Side-chain recognition between a minibinder and 1,4-dihydroxy-2-naphthoyl-CoA hydrolase

The starting design was a 77-residue minibinder modelled against a bacterial 1,4-dihydroxy-2-naphthoyl-CoA hydrolase. All structures and binding effects described here were computed, and would need experiments to confirm them.

Target sequence: MLSTTRRVEFRDTDAAGIMHFSAFFPMMESAEHELLRSWGMSVMPRERGPNDVTWPRVAATCDYLAAARFEDILAINVSVLKVGNSSVQYGFDFSRDETPIAKGTLTAVCCRLDTSGLTKVPIPDSVRQLMQG

Starting binder sequence: GKLTEEEVERLVEKYLPKFKEDFKRFSEEDLKLFMRFSFDALSEFGATEKELFNSAYNTISYYQREGKPLLPGSKNN

The two are predicted to dock like this:
């Protein structure tokens, strides 16, 4: 579980200052990266090690509950919803001052990338323990 | 529930023509690989066929709008 924040910036809004539904996805992506960093990992590590897997995102959803506006500070709570053999689903709860704004998910697949391409692999045991803890 | 590899491949081939038509910036190989990964992962988590299609379609659509590659190591043109 991770708690973080994002300010709604002008680039995230329409002409009326209301946040575009599509702006939630980059915020979820950044929050996912923060969660991985809190575990000592990267979504795509550049160095060899026990956690040198990469996490291509293969699904994203977001349910919009209330409008967010320019300058709002969104609290984002990130959690692991489901863990499979090679896949994981993260949940994202967006709120402003305790008011629910949106609920999203990202699904990622554990892969290794080499010269022959991208290969799905089982989630390493050490990483699985972090996801389940 | 979770689809077998054969069932995943059948769905990939079923939807490939629409994805190729709608997402011309991505190679057929990248579209197929993305769909395989997406369908396999989401079916493991209980998604229906409609949800598998919608999720993959919307996610690829987002990447196309943002000019992002579908997968690490893919080439985007």
């Amino acid at each position: 579980m991770l708690s973080t924040t994002r300010r709604v910036e002008f680039r995230d809004t329409d002409a009326a200052g209301i946040m575009h539904f599509s702006a939630f996805f980059p915020m979820m992506e950044s929050a996912e990266h923060e969660l991985l960093r809190s575990w000592g990992m990267s979504v795509m590590p550049r160095e060899r090690g026990p956690n040198d897997v990469t996490w291509p995102r293969v699904a994203a959803t977001c349910d919009y509950l209330a409008a967010a506006r320019f300058e709002d500070i969104l609290a984002i709570n990130v959690s692991v919803l489901k863990v499979g053999n090679s896949s994981v689903q993260y949940g994202f709860d967006f709120s402003r001052d305790e008011t629910p704004i949106a609920k999203g998910t990202l699904t990622a697949v554990c892969c290794r990338l080499d010269t022959s391409g991208l290969t799905k692999v089982p989630i390493p045991d050490s990483v699985r323990q972090l996801m389940q803890g | 529930g979770k689809l077998t590899e054969e069932e995943v491949e059948r769905l990939v081939e079923k939807y490939l023509p629409k994805f190729k038509e709608d997402f011309k910036r991505f190679s057929e190989e990248d579209l197929k690989l993305f769909m395989r990964f997406s369908f396999d992962a989401l079916s493991e988590f209980g998604a229906t066929e409609k949800e598998l299609f919608n999720s993959a379609y919307n996610t690829i659509s987002y990447y196309q709008r943002e000019g992002k590659p579908l997968l690490p190591g893919s080439k985007n043109n």

The binder met the target through two helices and a loop. In helix 2, F34 and S38 lay on target V58, F37 rested against target C111, L118 and K120, and F45 sat among target residues including K82, V88 and T107. Helix 3 faced the target's R57 to A60 segment and F25, while the following loop reached target E29, M44, P56 and L118. Each round was compared with the parent, the best design up to that point.

1. The substitution S to L at position 38 replaced a serine that lay against target V58 and hydrogen-bonded to its backbone. In the prediction, the mutant looked like a step backward, and the parent was kept. Leucine still touched V58, but that hydrogen bond disappeared, as did the one from binder T59 to target A60. A bulky, wholly nonpolar group may have fitted poorly beside exposed backbone.

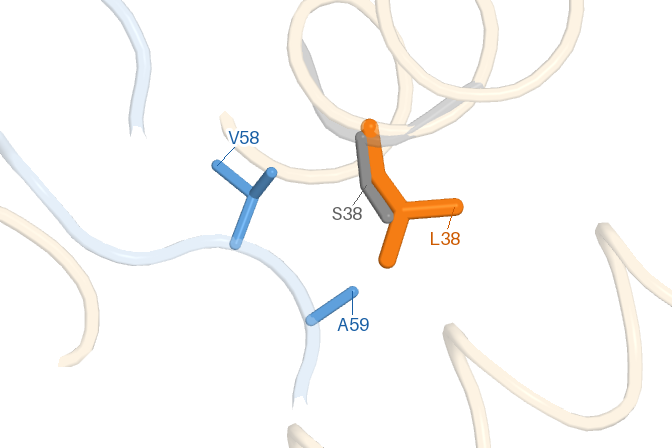
S to L at position 38, with the old side chain in gray, the new one in orange, and target V58 and A59 in blue. The close-ups each come from a single predicted structure, whose polar contacts are dashed; the text goes by what most predictions agree on, which may be fewer bonds.

2. The same serine, bonded to target V58, underwent S to Q at position 38. Carrying glutamine, the modelled complex appeared about as stable as the parent, which stayed in place. The same two hydrogen bonds were lost as with leucine, so neither seemed indispensable. Glutamine's polarity, or a new contact between binder F37 and target V109, may have compensated.

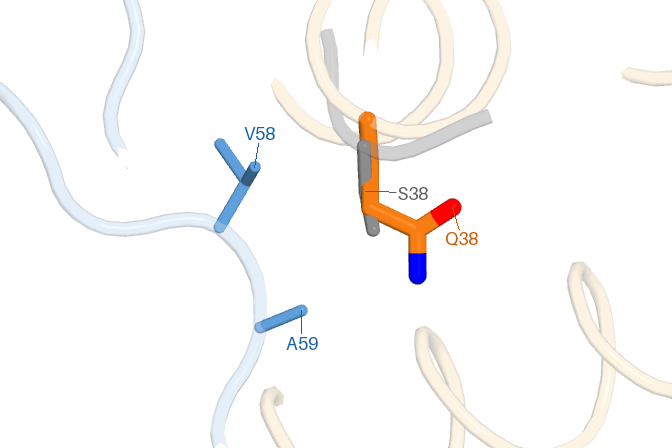
S to Q at position 38, beside target V58 and A59.

3. This round combined D to L at position 40 with L to S at position 71. The aspartate had formed a salt bridge with target K120, and the loop leucine had rested on target L118. The changes hurt predicted binding severely and were discarded. L40 only grazed K120, S71 only grazed target P56, and binder F37 exchanged its contact with K120 for one with target V109. Losing a charge pair and a hydrophobic contact together was the likely cost, though their shares could not be separated.

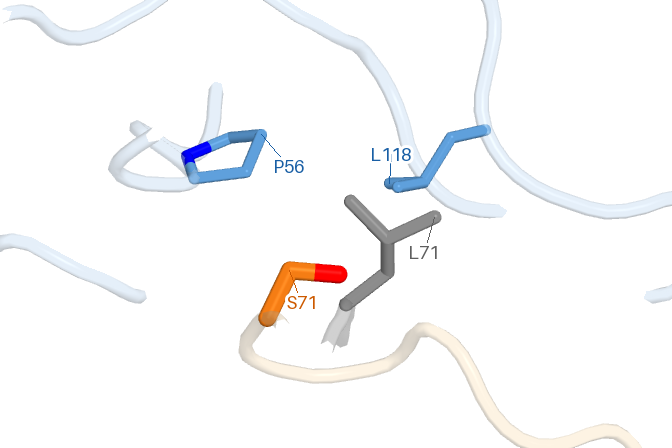
L to S at position 71, near target P56 and L118.

4. In helix 3, T to I at position 59 replaced a threonine that touched target A59 and hydrogen-bonded to the backbone of A60. The mutant looked like an improvement in the model and became the parent. Isoleucine spread across target R57, V58, A59 and A60. Binder S55 settled against A59, and both S55 and binder N58 gained hydrogen bonds to the A60 backbone. The larger nonpolar side chain probably covered the strand better while its neighbours took over the polar role.

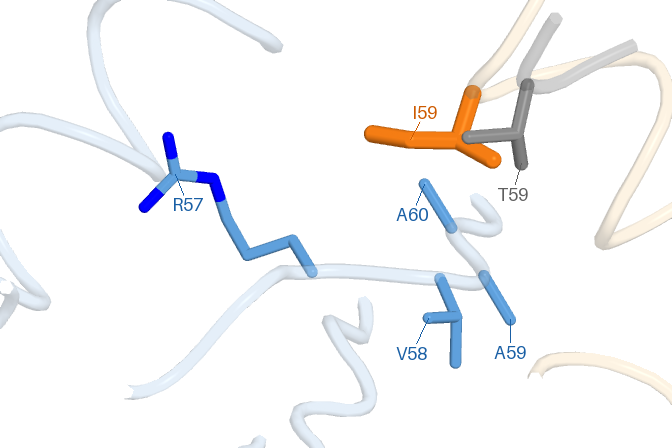
T to I at position 59, along target R57, V58, A59 and A60.

5. The substitution Y to L at position 62 removed a ring that, in the new parent, lay on target F25 and P26 and hydrogen-bonded to E29. With leucine, the computed complex appeared less stable, and tyrosine was retained. Only the F25 contact survived at this position, and binder S55 and N58 lost their bonds to target A60. A flat ring with a polar group may have helped seat this part of helix 3.

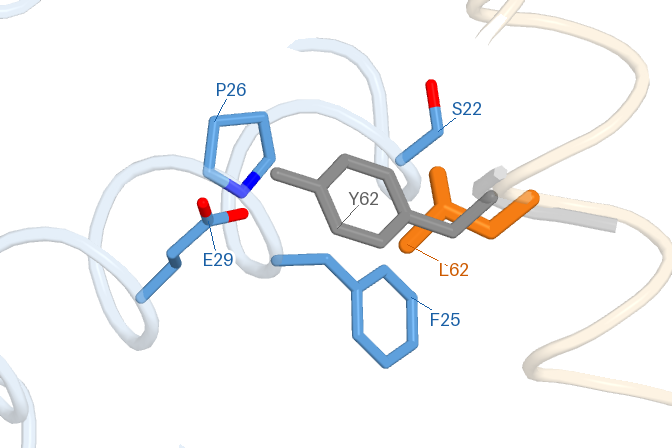
Y to L at position 62, with target S22, F25, P26 and E29.

6. Here S to G at position 38 accompanied R to K at position 65. The serine had bonded to target V58, whereas the arginine had only brushed target S22. The pair was roughly neutral for predicted binding and was not adopted. Glycine scarcely reached V58, but lysine hydrogen-bonded to S22 and binder F37 regained target K120. These gains may have balanced the loss.

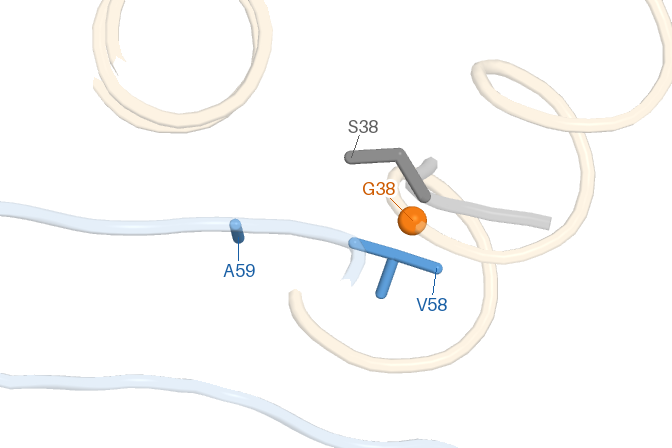
S to G at position 38, beside target V58 and A59.

7. The round paired L to T at position 42 with A to L at position 56. The old leucine had contacted target A59 and T107, and the alanine had made only glancing contact with target V58. The double mutant looked like a gain in predicted binding, and both substitutions passed into the parent. T42 kept only T107, L56 still hardly met V58, and binder N58 gained a contact with target F25. These modest shifts did not clearly explain the result or single out either substitution.

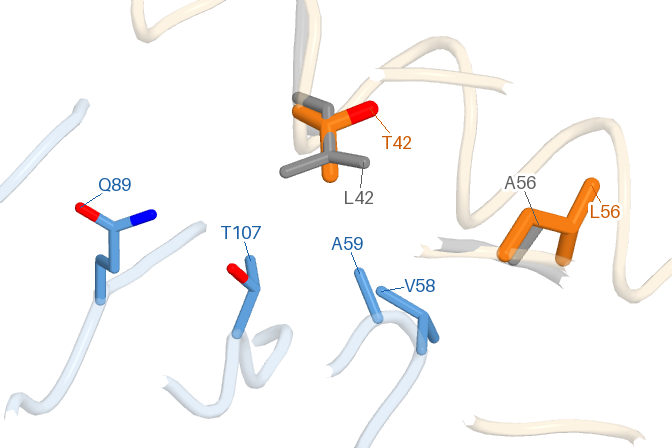
L to T at position 42 and A to L at position 56, with target V58, A59, Q89 and T107.

8. A to R at position 41 was combined with the reversion T to L at position 42. The alanine had lightly touched target V58, S87, T107 and V109, and the threonine had lain on T107. Carrying both, the modelled complex appeared far less stable than the parent, which was kept. Leucine recovered target A59, while arginine pressed against V109 and the positively charged target K120. Binder F37 lost target L118. Crowding and charge repulsion plausibly contributed, although the reversion may have had its own cost.

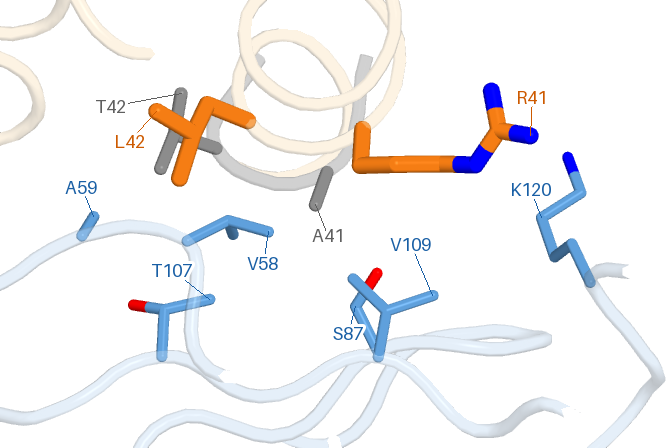
A to R at position 41 and T to L at position 42, with target A59, T107, V109 and K120.

9. E to M at position 44 came with L to R at position 56. The glutamate had contacted target G84 and hydrogen-bonded to S87 and the backbone of N85, while the leucine had skimmed target V58. The changes hurt predicted binding and were set aside. Arginine reached target A59, but methionine kept only a faint contact with S87. The lost carboxylate bonds offered a likely explanation, though the round did not isolate them.

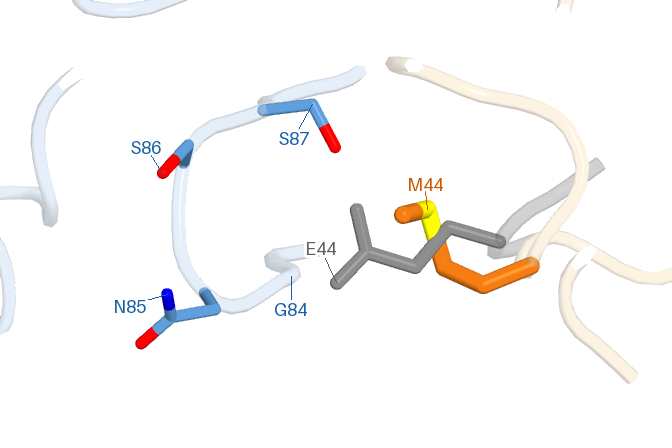
E to M at position 44, beside target G84, N85, S86 and S87.

10. S to T at position 38 and L to F at position 71 altered the serine on target V58 and the leucine on target P56 and L118. The mutant looked like a large step backward in the prediction and was dropped. Threonine preserved both the packing and the hydrogen bond at V58, and phenylalanine kept L118 while losing P56. Threonine's extra methyl or the rigid ring may have strained the fit, but the contacts did not account for so large a penalty.

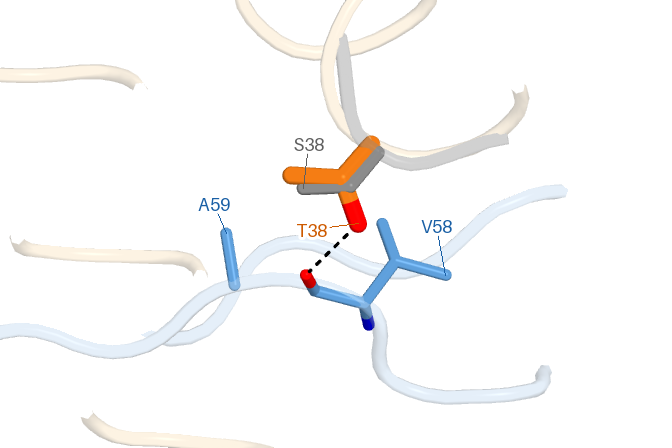
S to T at position 38, beside target V58 and A59.

11. The substitution F to W at position 37 enlarged a ring that sat on target V109, C111 and L118. With tryptophan, the computed complex appeared about as stable as before, and the parent stood. The indole retained C111 and L118 and traded V109 for target K120. This largely hydrophobic patch seemed to accept either aromatic ring without rewarding the extra size.

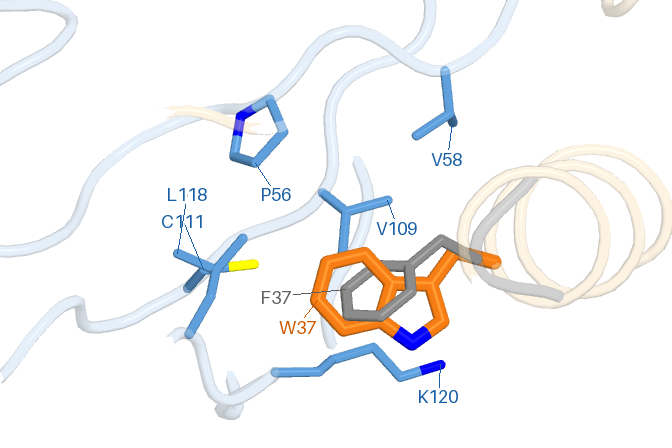
F to W at position 37, among target V109, C111, L118 and K120.

12. L to I at position 56 was paired with I to V at position 59. The leucine had only grazed target V58, whereas the isoleucine had spanned target R57 to A60. The changes weakened predicted binding and were not kept. I56 remained marginal, V59 reached only target V58 and A59, and binder K68 came near the like charge of R57. Reduced coverage by the shorter valine was the likelier cause, in keeping with round 4.

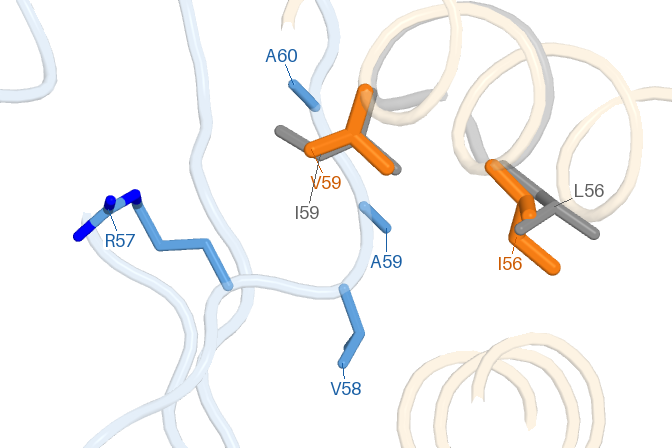
I to V at position 59 and L to I at position 56, along target R57 to A60.

13. This round joined A to L at position 41 with E to L at position 44. The alanine had sat lightly by target V58, S87, T107 and V109, and the glutamate had bonded to target N85 and S87. In the model the mutant looked like a major setback, leaving the parent unchanged. L41 pressed on S87, V109 and target K120, but the glutamate's bonds vanished and binder F45 lost target V83 and G84. Added bulk may have displaced helix 2 just as a polar attachment was removed.

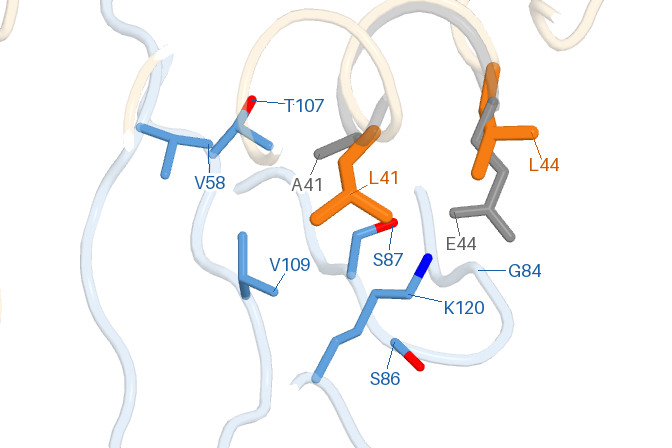
A to L at position 41 and E to L at position 44, with target G84, S87, V109 and K120.

14. Y to H at position 62 exchanged the tyrosine that met target F25, P26 and E29. Carrying histidine, the modelled complex appeared about as stable as the parent, which was retained. Histidine reproduced the packing on F25 and P26 and the hydrogen bond to E29. Set beside the leucine of round 5, this suggested that the site preferred a ring able to donate a hydrogen bond.

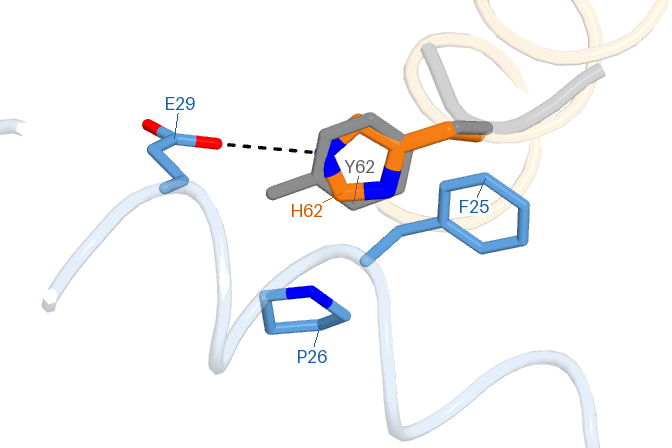
Y to H at position 62, with target F25, P26 and E29.

15. A to R at position 41 was tried with T to I at position 42, replacing the alanine near target S87 and V109 and the threonine on target T107. The pair hurt predicted binding greatly and was rejected. Arginine merely brushed S87, and isoleucine found no lasting partner. This time arginine made no close approach to target K120, so its size seemed a better common explanation for rounds 8 and 15 than its charge, although position 42 changed in both.

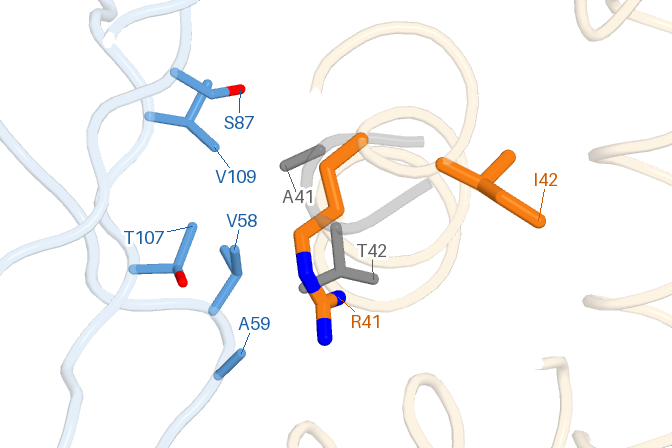
A to R at position 41 and T to I at position 42, with target S87, T107 and V109.

16. A to L at position 41 accompanied P to L at position 72. The alanine had skimmed the target strands around S87 and V109, and the proline had rested on target M44 and L118. The mutant looked far poorer in the prediction and was not carried forward. L41 again met target S87, V109 and K120, while L72 kept only M44. Binder T42 lost target T107, and binder Y63 lost its bond to the backbone of target R57. Both crowding at 41 and a loop loosened by the loss of proline could have contributed.

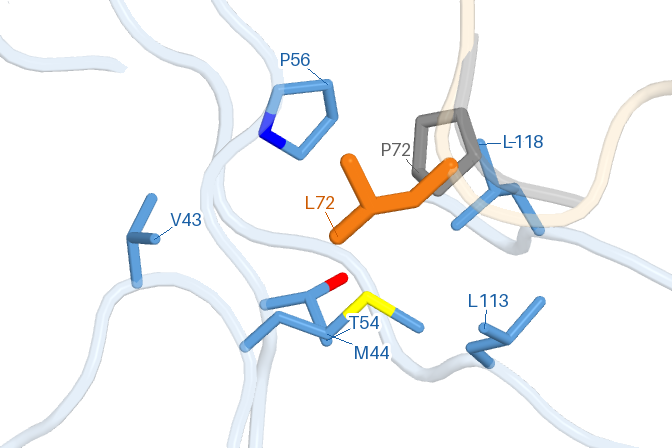
P to L at position 72, near target M44, P56, L113 and L118.

17. In the loop, K to R at position 68 was combined with L to Y at position 71. The lysine had formed a salt bridge with target E29, and the leucine had touched target P56 and L118. Carrying both, the computed complex appeared more stable, and this design became the parent. Arginine kept the salt bridge despite nearing the like-charged target R57, and tyrosine lay across target L113 and L118. Binder L33, F37 and F45 gained contacts with target L118, K120 and T107, respectively, although binder T42 and E44 each lost some packing. Broader packing around L118 may have helped, but neither substitution was tested alone.

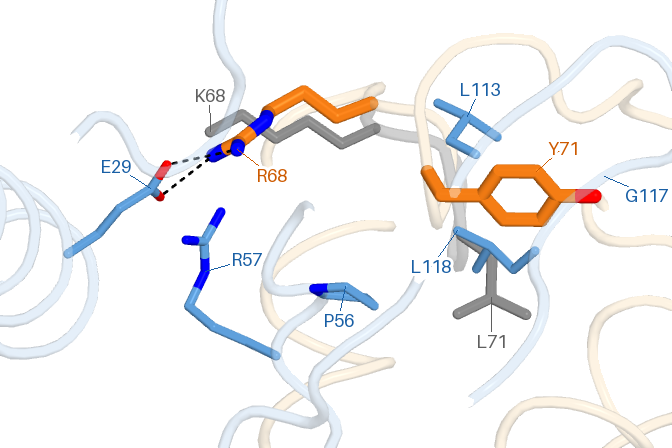
L to Y at position 71 and K to R at position 68, with target E29, R57, L113 and L118.

18. S to K at position 38 and A to P at position 41 replaced the serine bonded to target V58 and the alanine lying lightly on target S87, T107 and V109. The changes hurt predicted binding severely, and the parent remained. Lysine touched target V58 and A59 without the hydrogen bond, proline made no sustained contact, and binder E44 lost its bond to S87. Proline, lacking a backbone NH, may have distorted helix 2, though the lysine could also have been costly.

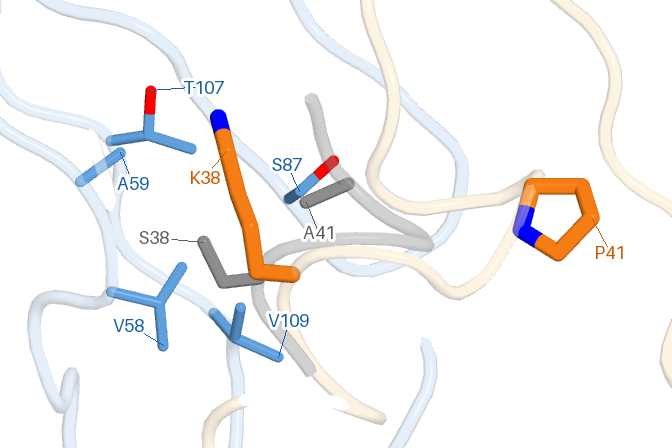
S to K at position 38 and A to P at position 41, with target V58, A59, S87, T107 and V109.

The best design was the one from round 17, with predicted binding far better than that of the starting design and a confidently modelled interface. It carried L to T at position 42, A to L at position 56, T to I at position 59, K to R at position 68 and L to Y at position 71.

Final binder sequence: GKLTEEEVERLVEKYLPKFKEDFKRFSEEDLKLFMRFSFDATSEFGATEKELFNSLYNIISYYQREGRPLYPGSKNN

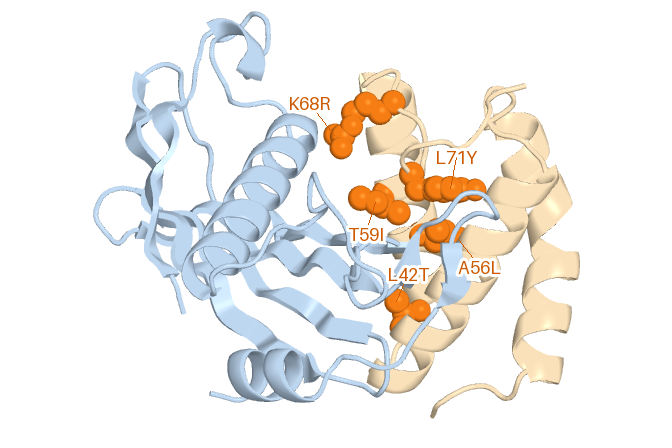
The whole final complex, with the target in pale blue, the binder in pale orange, and the side chains that differ from the start as orange spheres.

The predictions favored a binder that covered the target's R57 to A60 segment with isoleucine at 59, while binder S55 and N58 bonded to its backbone. Around this centre they favored rings: phenylalanine or tryptophan at 37 against target C111 and L118, and tyrosine or histidine at 62 against target F25 and E29. In the loop they preferred tyrosine at 71 together with arginine at 68. Binder F45 made extensive contacts but was never varied, and T42 and L56 were favored as a pair for unclear reasons. Acidic residues at 40 and 44 appeared to suit target K120 and S87, and serine suited position 38, although its hydrogen bond was dispensable.

The predictions disfavored leucine at 38 or 62, and the paired changes that shortened residue 59, removed either acid, or put serine or phenylalanine at 71. Every replacement of alanine 41, always made alongside another substitution, fared far worse, which pointed to a small, helix-compatible side chain where helix 2 lay against the target's strands.